# A minibinder for a putative head tail adaptor, swap by swap

The target is a putative head tail adaptor from unclassified Caudoviricetes; the sequence shown may be one domain of it.

Target: MAKSVRTGEMRTAVEFYSVEHGINANGFPTETEKALFSGPVACKWVTAHGSEAMENMRLNLEQTATLTTRYTPKITVRSRCRRKDDPAGQEWEIVNLNDVEGRHKTLEIYVRRVVKA

Starting binder, 70 residues: MRNPRSLAEAEAAIREVDEEKDTIFVQLNAVPFKGGSKAEERRLLAQEEALIAELAYLLRRRREFRREQQ

In silico complex, binder last:
């Protein structure tokens, strides 16, 4: 029987946002970030590491992480996020979501690094 | 507790409780980062627990209505 993550394990401050696309006055595309919440969300953050990280490097796969937090319907696969403790501001995109046991209590969020072309 | 009488009512009730829980979600996320009182945190957690319990009931009712449609 899987257990929900406890509050003490949710120690990573994560900012969630959506990206809105538009066109500036010169006709060039623009992106505007819109925060989903008024502040960061407390999450458990587990980045792929050890043998998993080495296998990803061998296969030229992008780096991934699994987040766990309180359930909210506002986080979707179109959302992006950043760790607040990352001074580089690395952007992560959401590739999948799981409502643990369908209870609307705990949300697992699967993310990968956004790599600019 | 909300008492749905159909699948559509159960789904609407779930959305309502999720929205109520989301207002508490925002406040709970602020507490560890901006330093709120312990009394306020306990109150918010109790409210969340009540909404989660109501969700458990409503989710069960939705499953029951879905089986009745088969």
């Amino acid at each position: 029987m899987a257990k929900s993550v406890r509050t003490g394990e949710m120690r990573t401050a994560v900012e969630f946002y959506s990206v809105e696309h538009g066109i500036n006055a010169n006709g060039f595309p623009t992106e505007t970030e819109k925060a989903l919440f008024s502040g960061p969300v407390a999450c458990k953050w587990v980045t792929a590491h050890g043998s998993e990280a080495m296998e990803n490097m061998r296969l030229n796969l992008e780096q991934t992480a699994t987040l766990t937090t309180r359930y909210t319907p506002k986080i979707t696969v179109r959302s992006r996020c950043r760790r607040k403790d990352d001074p580089a501001g690395q952007e992560w995109e959401i590739v999948n979501l799981n409502d643990v046991e369908g209870r609307h209590k705990t949300l697992e969020i699967y993310v990968r690094r956004v790599v600019k072309a | 507790m909300r008492n749905p009488r159909s699948l559509a009512e159960a789904e609407a009730a779930i959305r309502e409780v999720d929205e109520e829980k989301d207002t508490i979600f925002v406040q709970l996320n602020a507490v560890p980062f901006k330093g709120g009182s312990k009394a306020e945190e306990r109150r918010l957690l109790a409210q969340e627990e009540a909404l989660i319990a109501e969700l458990a009931y409503l989710l069960r009712r939705r499953r029951e209505f879905r089986r009745e449609q088969q």

Every structure here, and every verdict on binding, comes from computation; nothing has been measured in a laboratory.

## K21 and its partners along the two helices

The first design makes two swaps in the binder's helix 1, K21R/F33Y. It is predicted to bind much more weakly than the baseline, which at this point is the starting design. In the baseline, the K21 side chain hydrogen-bonds to the backbone of target residues Y71 and H104, while F33 packs against A13, P40, V41 and A42. The model finds no settled placement for the variant, so its new contacts cannot be read. One plausible factor is that tyrosine brings a polar hydroxyl to a mostly apolar patch, but the pair cannot say which swap matters more. The baseline stays.

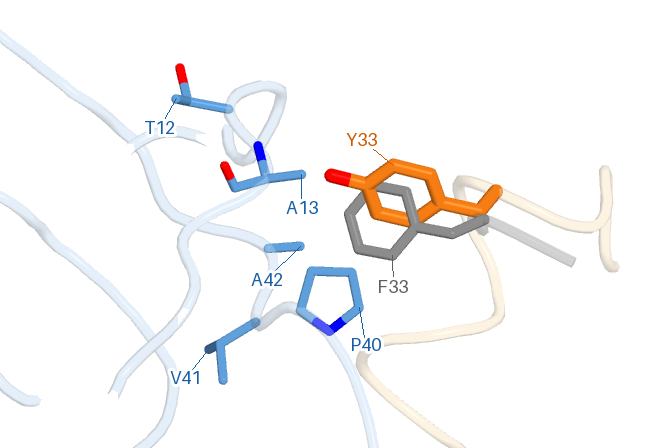
The swap F33Y on the binder, with the old side chain in gray, the new one in orange and target residues T12, A13, P40, V41 and A42 in blue. Dashes in these pictures mark polar contacts in a single prediction; the text counts only contacts that most of the models share.

Next comes D22N/L59P, one swap in each helix. Predicted affinity falls sharply, and the starting design remains the baseline. There, D22 hydrogen-bonds to the target's T72 and forms a salt bridge with K74, while L59 on helix 2 packs on R103 and H104. The variant's pose is too uncertain to show what replaces these contacts. Proline generally disrupts a helix, so L59P may be costly in its own right, though D22N changes at the same time.

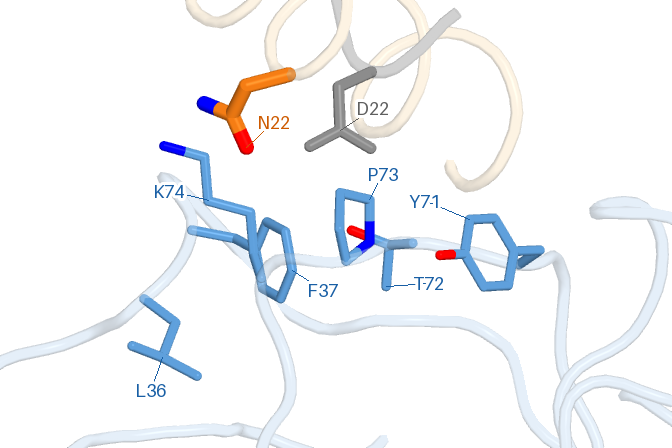
The swap D22N beside target residues L36, F37, Y71, T72, P73 and K74.

K21A/I52A trims one side chain on each helix. The design comes out far behind in the prediction and is not carried forward. K21 has its hydrogen bonds to the backbone of Y71 and H104 to lose, and I52 its packing on the target's K105. Where the shortened side chains end up is not reliably modelled. Alanine's side chain cannot hydrogen-bond, which probably hurts at position 21, but the loss of I52 is mixed into the same result.

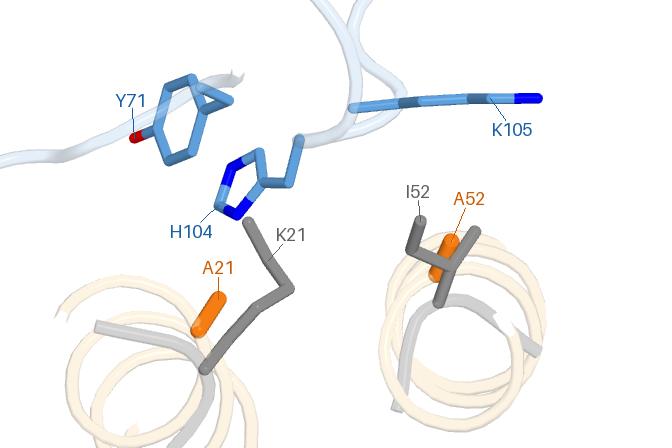
The swaps K21A and I52A, laid onto the earlier design's pose, near target residues Y71, H104 and K105.

K21A returns with a different partner in K21A/L28F. Predicted binding is again greatly reduced, and the baseline is unchanged. L28 sits on helix 1 and packs on the target's R70; phenylalanine there is larger and aromatic. The prediction does not settle on how this variant docks. The missing hydrogen-bonding group at position 21 is a reasonable suspect here too, yet L28F could also contribute.

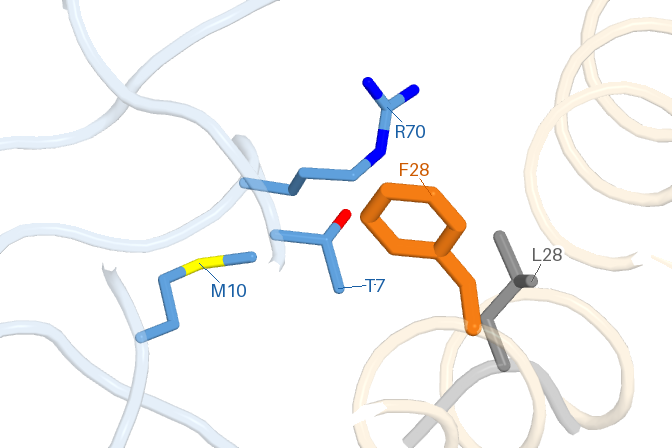
The swap L28F near target residues T7, M10 and R70.

K21P/L55I puts proline in helix 1 and reshapes an apolar side chain on helix 2. The design is predicted to bind far more weakly, so the starting binder is kept. L55 packs on the target's H104 in the baseline, and isoleucine is a close relative of leucine. No trustworthy set of new contacts emerges. Proline both removes the lysine side chain and tends to break a helix, so it may be the more disruptive swap, although nothing here separates the two.

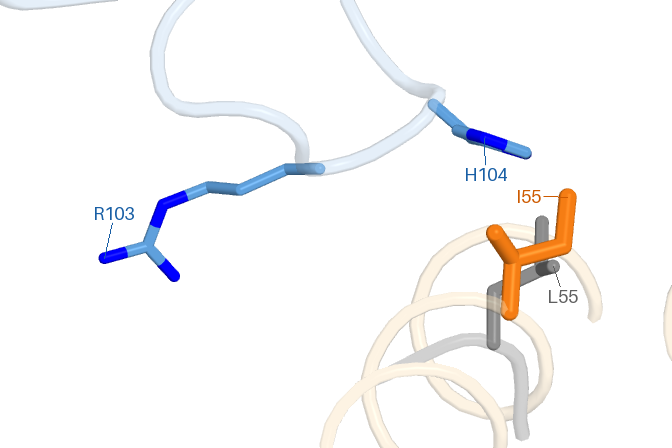
The swap L55I, laid onto the earlier design's pose, near target residues R103 and H104.

## The target-facing side of helix 1

N29F/L55Y places an aromatic ring on each helix. It falls far behind the baseline in the prediction and is set aside. N29 packs on V41, in a target strand, and L55 on H104. The variant has no dependable modelled pose. Both new side chains are much bulkier than the old ones, so crowding is a possible cause, shared between them.

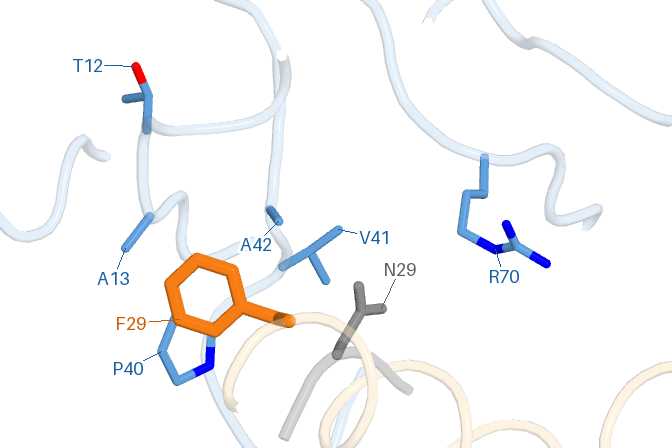
The swap N29F near target residues T12, A13, P40, V41, A42 and R70.

D18E/D22L changes two acidic positions on helix 1. Predicted affinity drops by a large margin, leaving the baseline in place. D18 both packs on and hydrogen-bonds to the target's H104; D22 holds T72 and K74. The new interface cannot be read with confidence. Leucine cannot keep the salt bridge to K74, which may matter in this setting, but the longer acid at position 18 may matter as well.

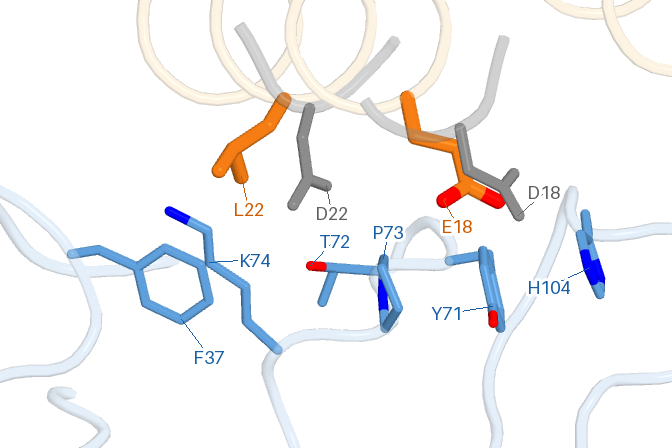
The swaps D22L and D18E near target residues F37, Y71, T72, P73, K74 and H104.

I24V is a single swap on helix 1, shortening one apolar side chain slightly. The design is predicted to bind more weakly, and the baseline holds. I24 has no steady contact with the target, and the variant's placement is unclear. The contacts therefore do not explain the result.

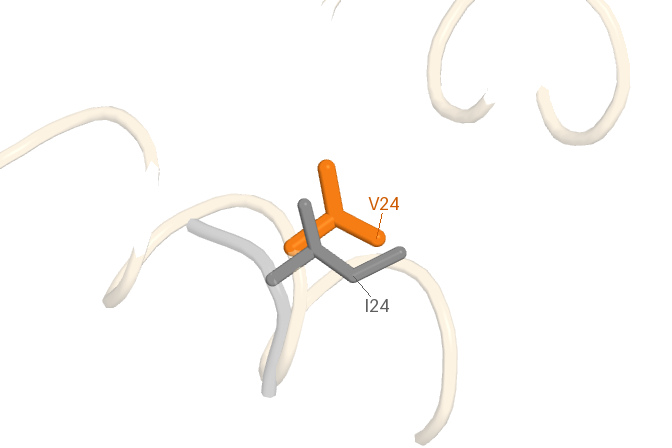
The swap I24V, with no target residue close enough to be drawn.

D22I/L59K puts an apolar side chain on helix 1 and a charged one on helix 2. Predicted binding is much reduced, and the starting design is still the one to beat. D22 loses its acid, and L59 its apolar side chain, which packs on R103 and H104. The model gives no firm view of the replacements. Lysine would bring positive charge close to the target's positive R103, a likely source of repulsion, though D22I could share the blame.

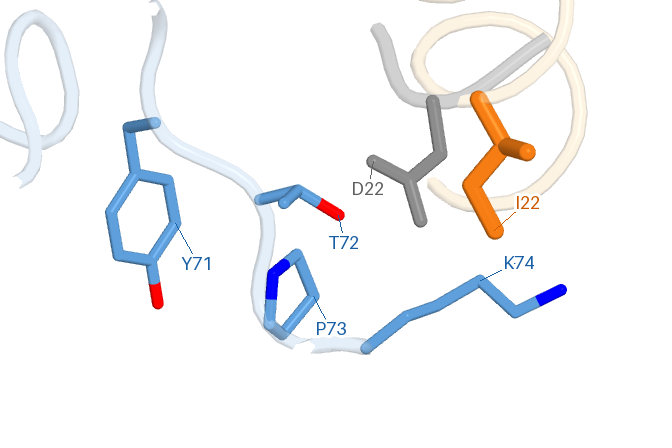
The swap D22I near target residues Y71, T72, P73 and K74.

N29E stands alone, so its effect can be read directly. The design comes out far behind in the prediction, and N29 is retained. In the baseline this asparagine packs on V41. What glutamate does instead is not resolved, but a negative charge beside an apolar valine is a poor match, which may be part of the reason.

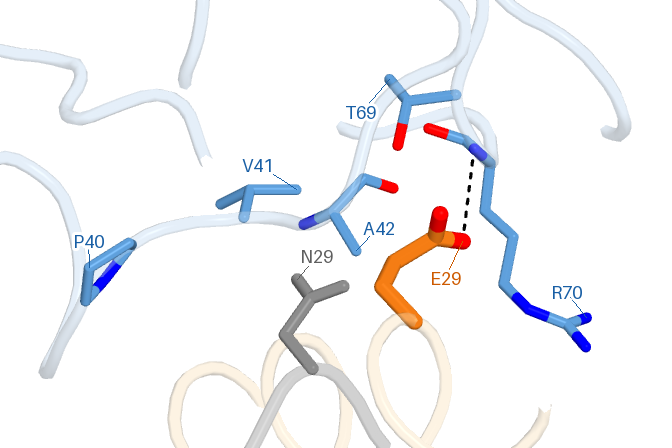
The swap N29E near target residues P40, V41, A42, T69 and R70.

F33T is also a single swap. It is predicted to bind more weakly than the baseline, which does not change. F33 covers A13, P40, V41 and A42, and threonine is smaller, partly polar and not aromatic. Although the variant's own contacts are uncertain, the loss of apolar surface offers a sensible explanation.

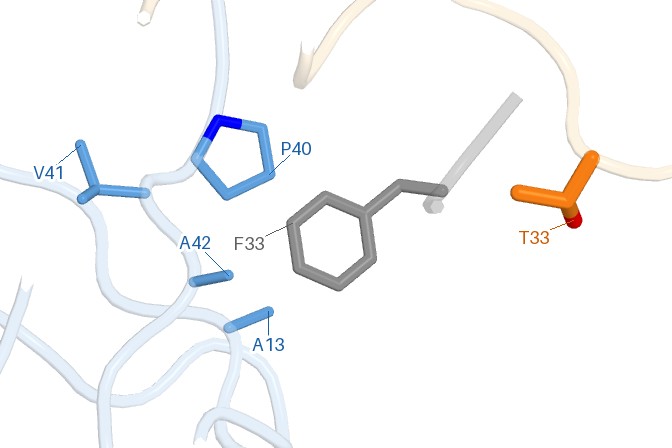
The swap F33T, laid onto the earlier design's pose, near target residues A13, P40, V41 and A42.

## Helix 2 beside R70

L45D introduces an acid on helix 2. Predicted binding is reduced, and the baseline keeps its leucine. L45 makes only marginal contact with the target's R70. An acid near an arginine might be expected to help, but no reliable pose shows such a pairing, and the contacts leave the drop unexplained.

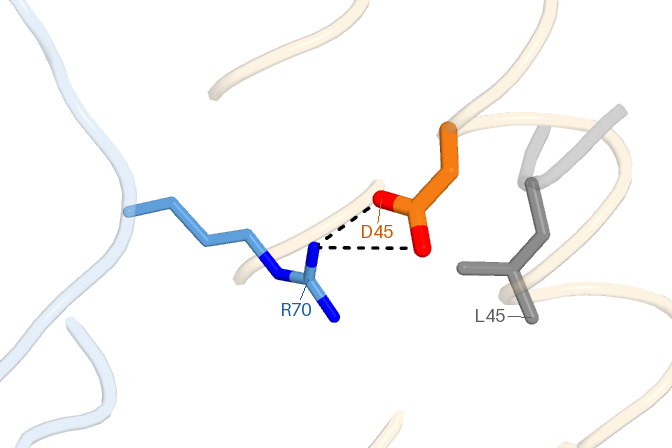
The swap L45D near target residue R70.

## F25 and its neighbors over F37

F25Q/L59I changes one apolar contact on each helix. Predicted affinity falls steeply, and the baseline is still the starting design. F25 packs on the target's F37, V41, R70 and T72, while L59 rests on R103 and H104. The variant does not dock in a consistent way. Glutamine is a polar substitute for a large apolar ring, which probably costs packing, but L59I is not tested separately.

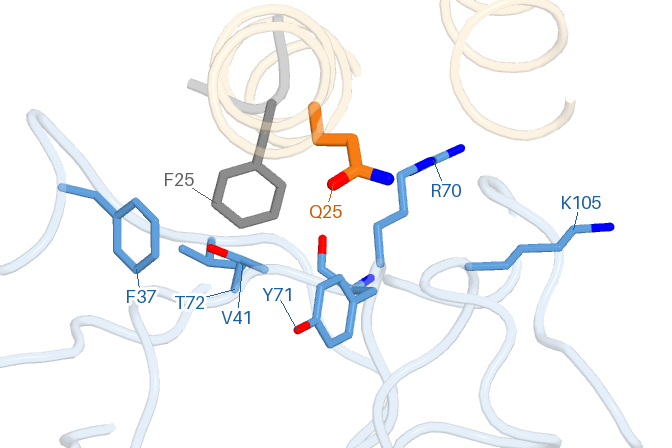
The swap F25Q near target residues F37, V41, R70, Y71, T72 and K105.

F25M/V26Y alters two neighboring positions on helix 1. The design is predicted to bind more tightly and becomes the new baseline. M25 keeps packing on F37, R70 and T72 but gives up V41. V26 hardly met S38, whereas Y26 packs on F37 and hydrogen-bonds to K74. Elsewhere, D18 now packs on P73, the N29 side chain hydrogen-bonds to the backbone of A42, and E48 adds packing on R70. Tyrosine's larger, aromatic surface may explain its new contact with F37; the gain belongs to the pair.

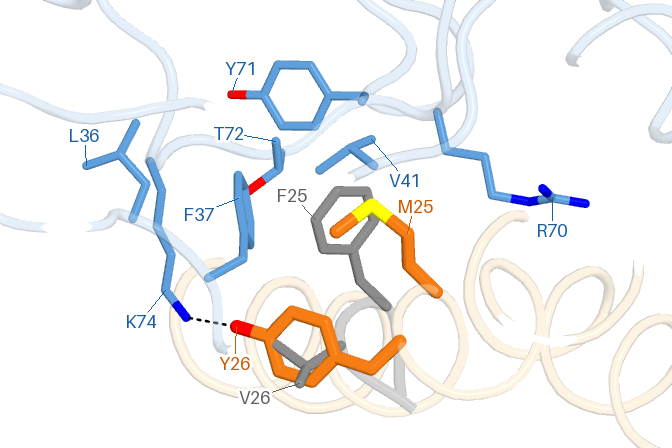
The swaps F25M and V26Y near target residues L36, F37, V41, R70, Y71, T72 and K74.

D22L/Y26E is built on that baseline. It comes out ahead in the prediction and takes over as the baseline. D22 gives up its hydrogen bond to T72 and salt bridge with K74, and L22 packs on F37 and K74 instead. Y26 gives up its packing on F37 and its bond to K74, while the E26 side chain hydrogen-bonds to the backbone of S38. M25 regains V41 but loses F37. Leucine's apolar side chain suits F37, a likely benefit, but neither swap is isolated. D22L also appeared beside D18E in a much weaker design, so its value seems to depend on its surroundings.

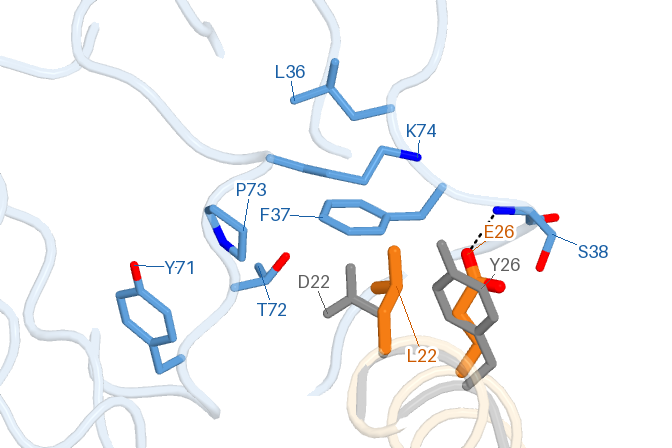
The swaps D22L and Y26E near target residues L36, F37, S38, Y71, T72, P73 and K74.

## The far end of helix 1

P32Q is a single swap near the end of helix 1. Predicted binding is improved, and the design is carried forward. P32 packs on the target's T7; the Q32 side chain instead hydrogen-bonds to the backbone of M10. M25 also shifts, packing on F37 again and leaving V41. Glutamine's side chain can hydrogen-bond and proline's cannot, which plausibly accounts for some of the gain.

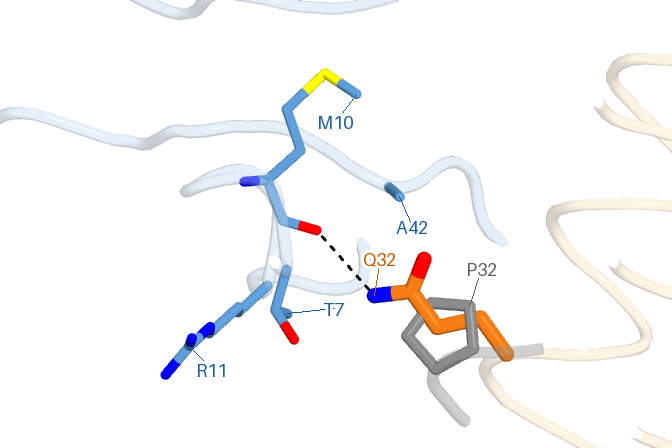
The swap P32Q near target residues T7, M10, R11 and A42.

This is the best design overall. It carries D22L, F25M, V26E and P32Q relative to the start, and is predicted to bind far more tightly than the starting binder.

Final binder: MRNPRSLAEAEAAIREVDEEKLTIMEQLNAVQFKGGSKAEERRLLAQEEALIAELAYLLRRRREFRREQQ

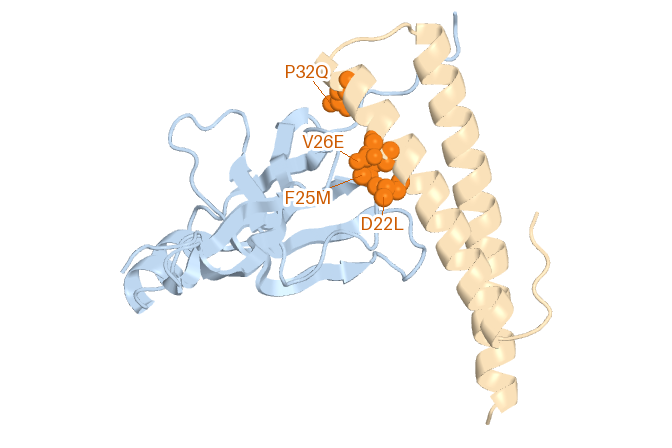
The whole final complex, with the target in pale blue, the binder in pale orange and the side chains that differ from the start as orange spheres.

## What this target wants from a binder

The predictions favor a helix 1 that mixes apolar packing with well-placed polar side chains. Position 33 wants a large apolar ring against A13, P40, V41 and A42: threonine alone weakens predicted binding, and tyrosine appears only in a poor pair. Position 25 appears to want an apolar side chain, with methionine in the improved designs and glutamine in a weak pair.

Around that core, Q32 reaches the backbone of M10, the clearest single gain. N29 is best kept, since glutamate alone is predicted to be far worse. K21 also looks worth keeping for its bonds to the backbone of Y71 and H104, although it was only ever replaced alongside another residue. Leucine at 22 and glutamate at 26 work together in the final setting; neither is proven alone.

On helix 2, the predictions favor keeping E48 for its salt bridge with R70, and apolar I52, L55 and L59 against K105, R103 and H104. E48 was never varied, and the other three were changed only in pairs. It seems wise to avoid proline within the helices, positive charge near R103, and swaps at I24 or L45, where even residues with little target contact proved sensitive in the prediction.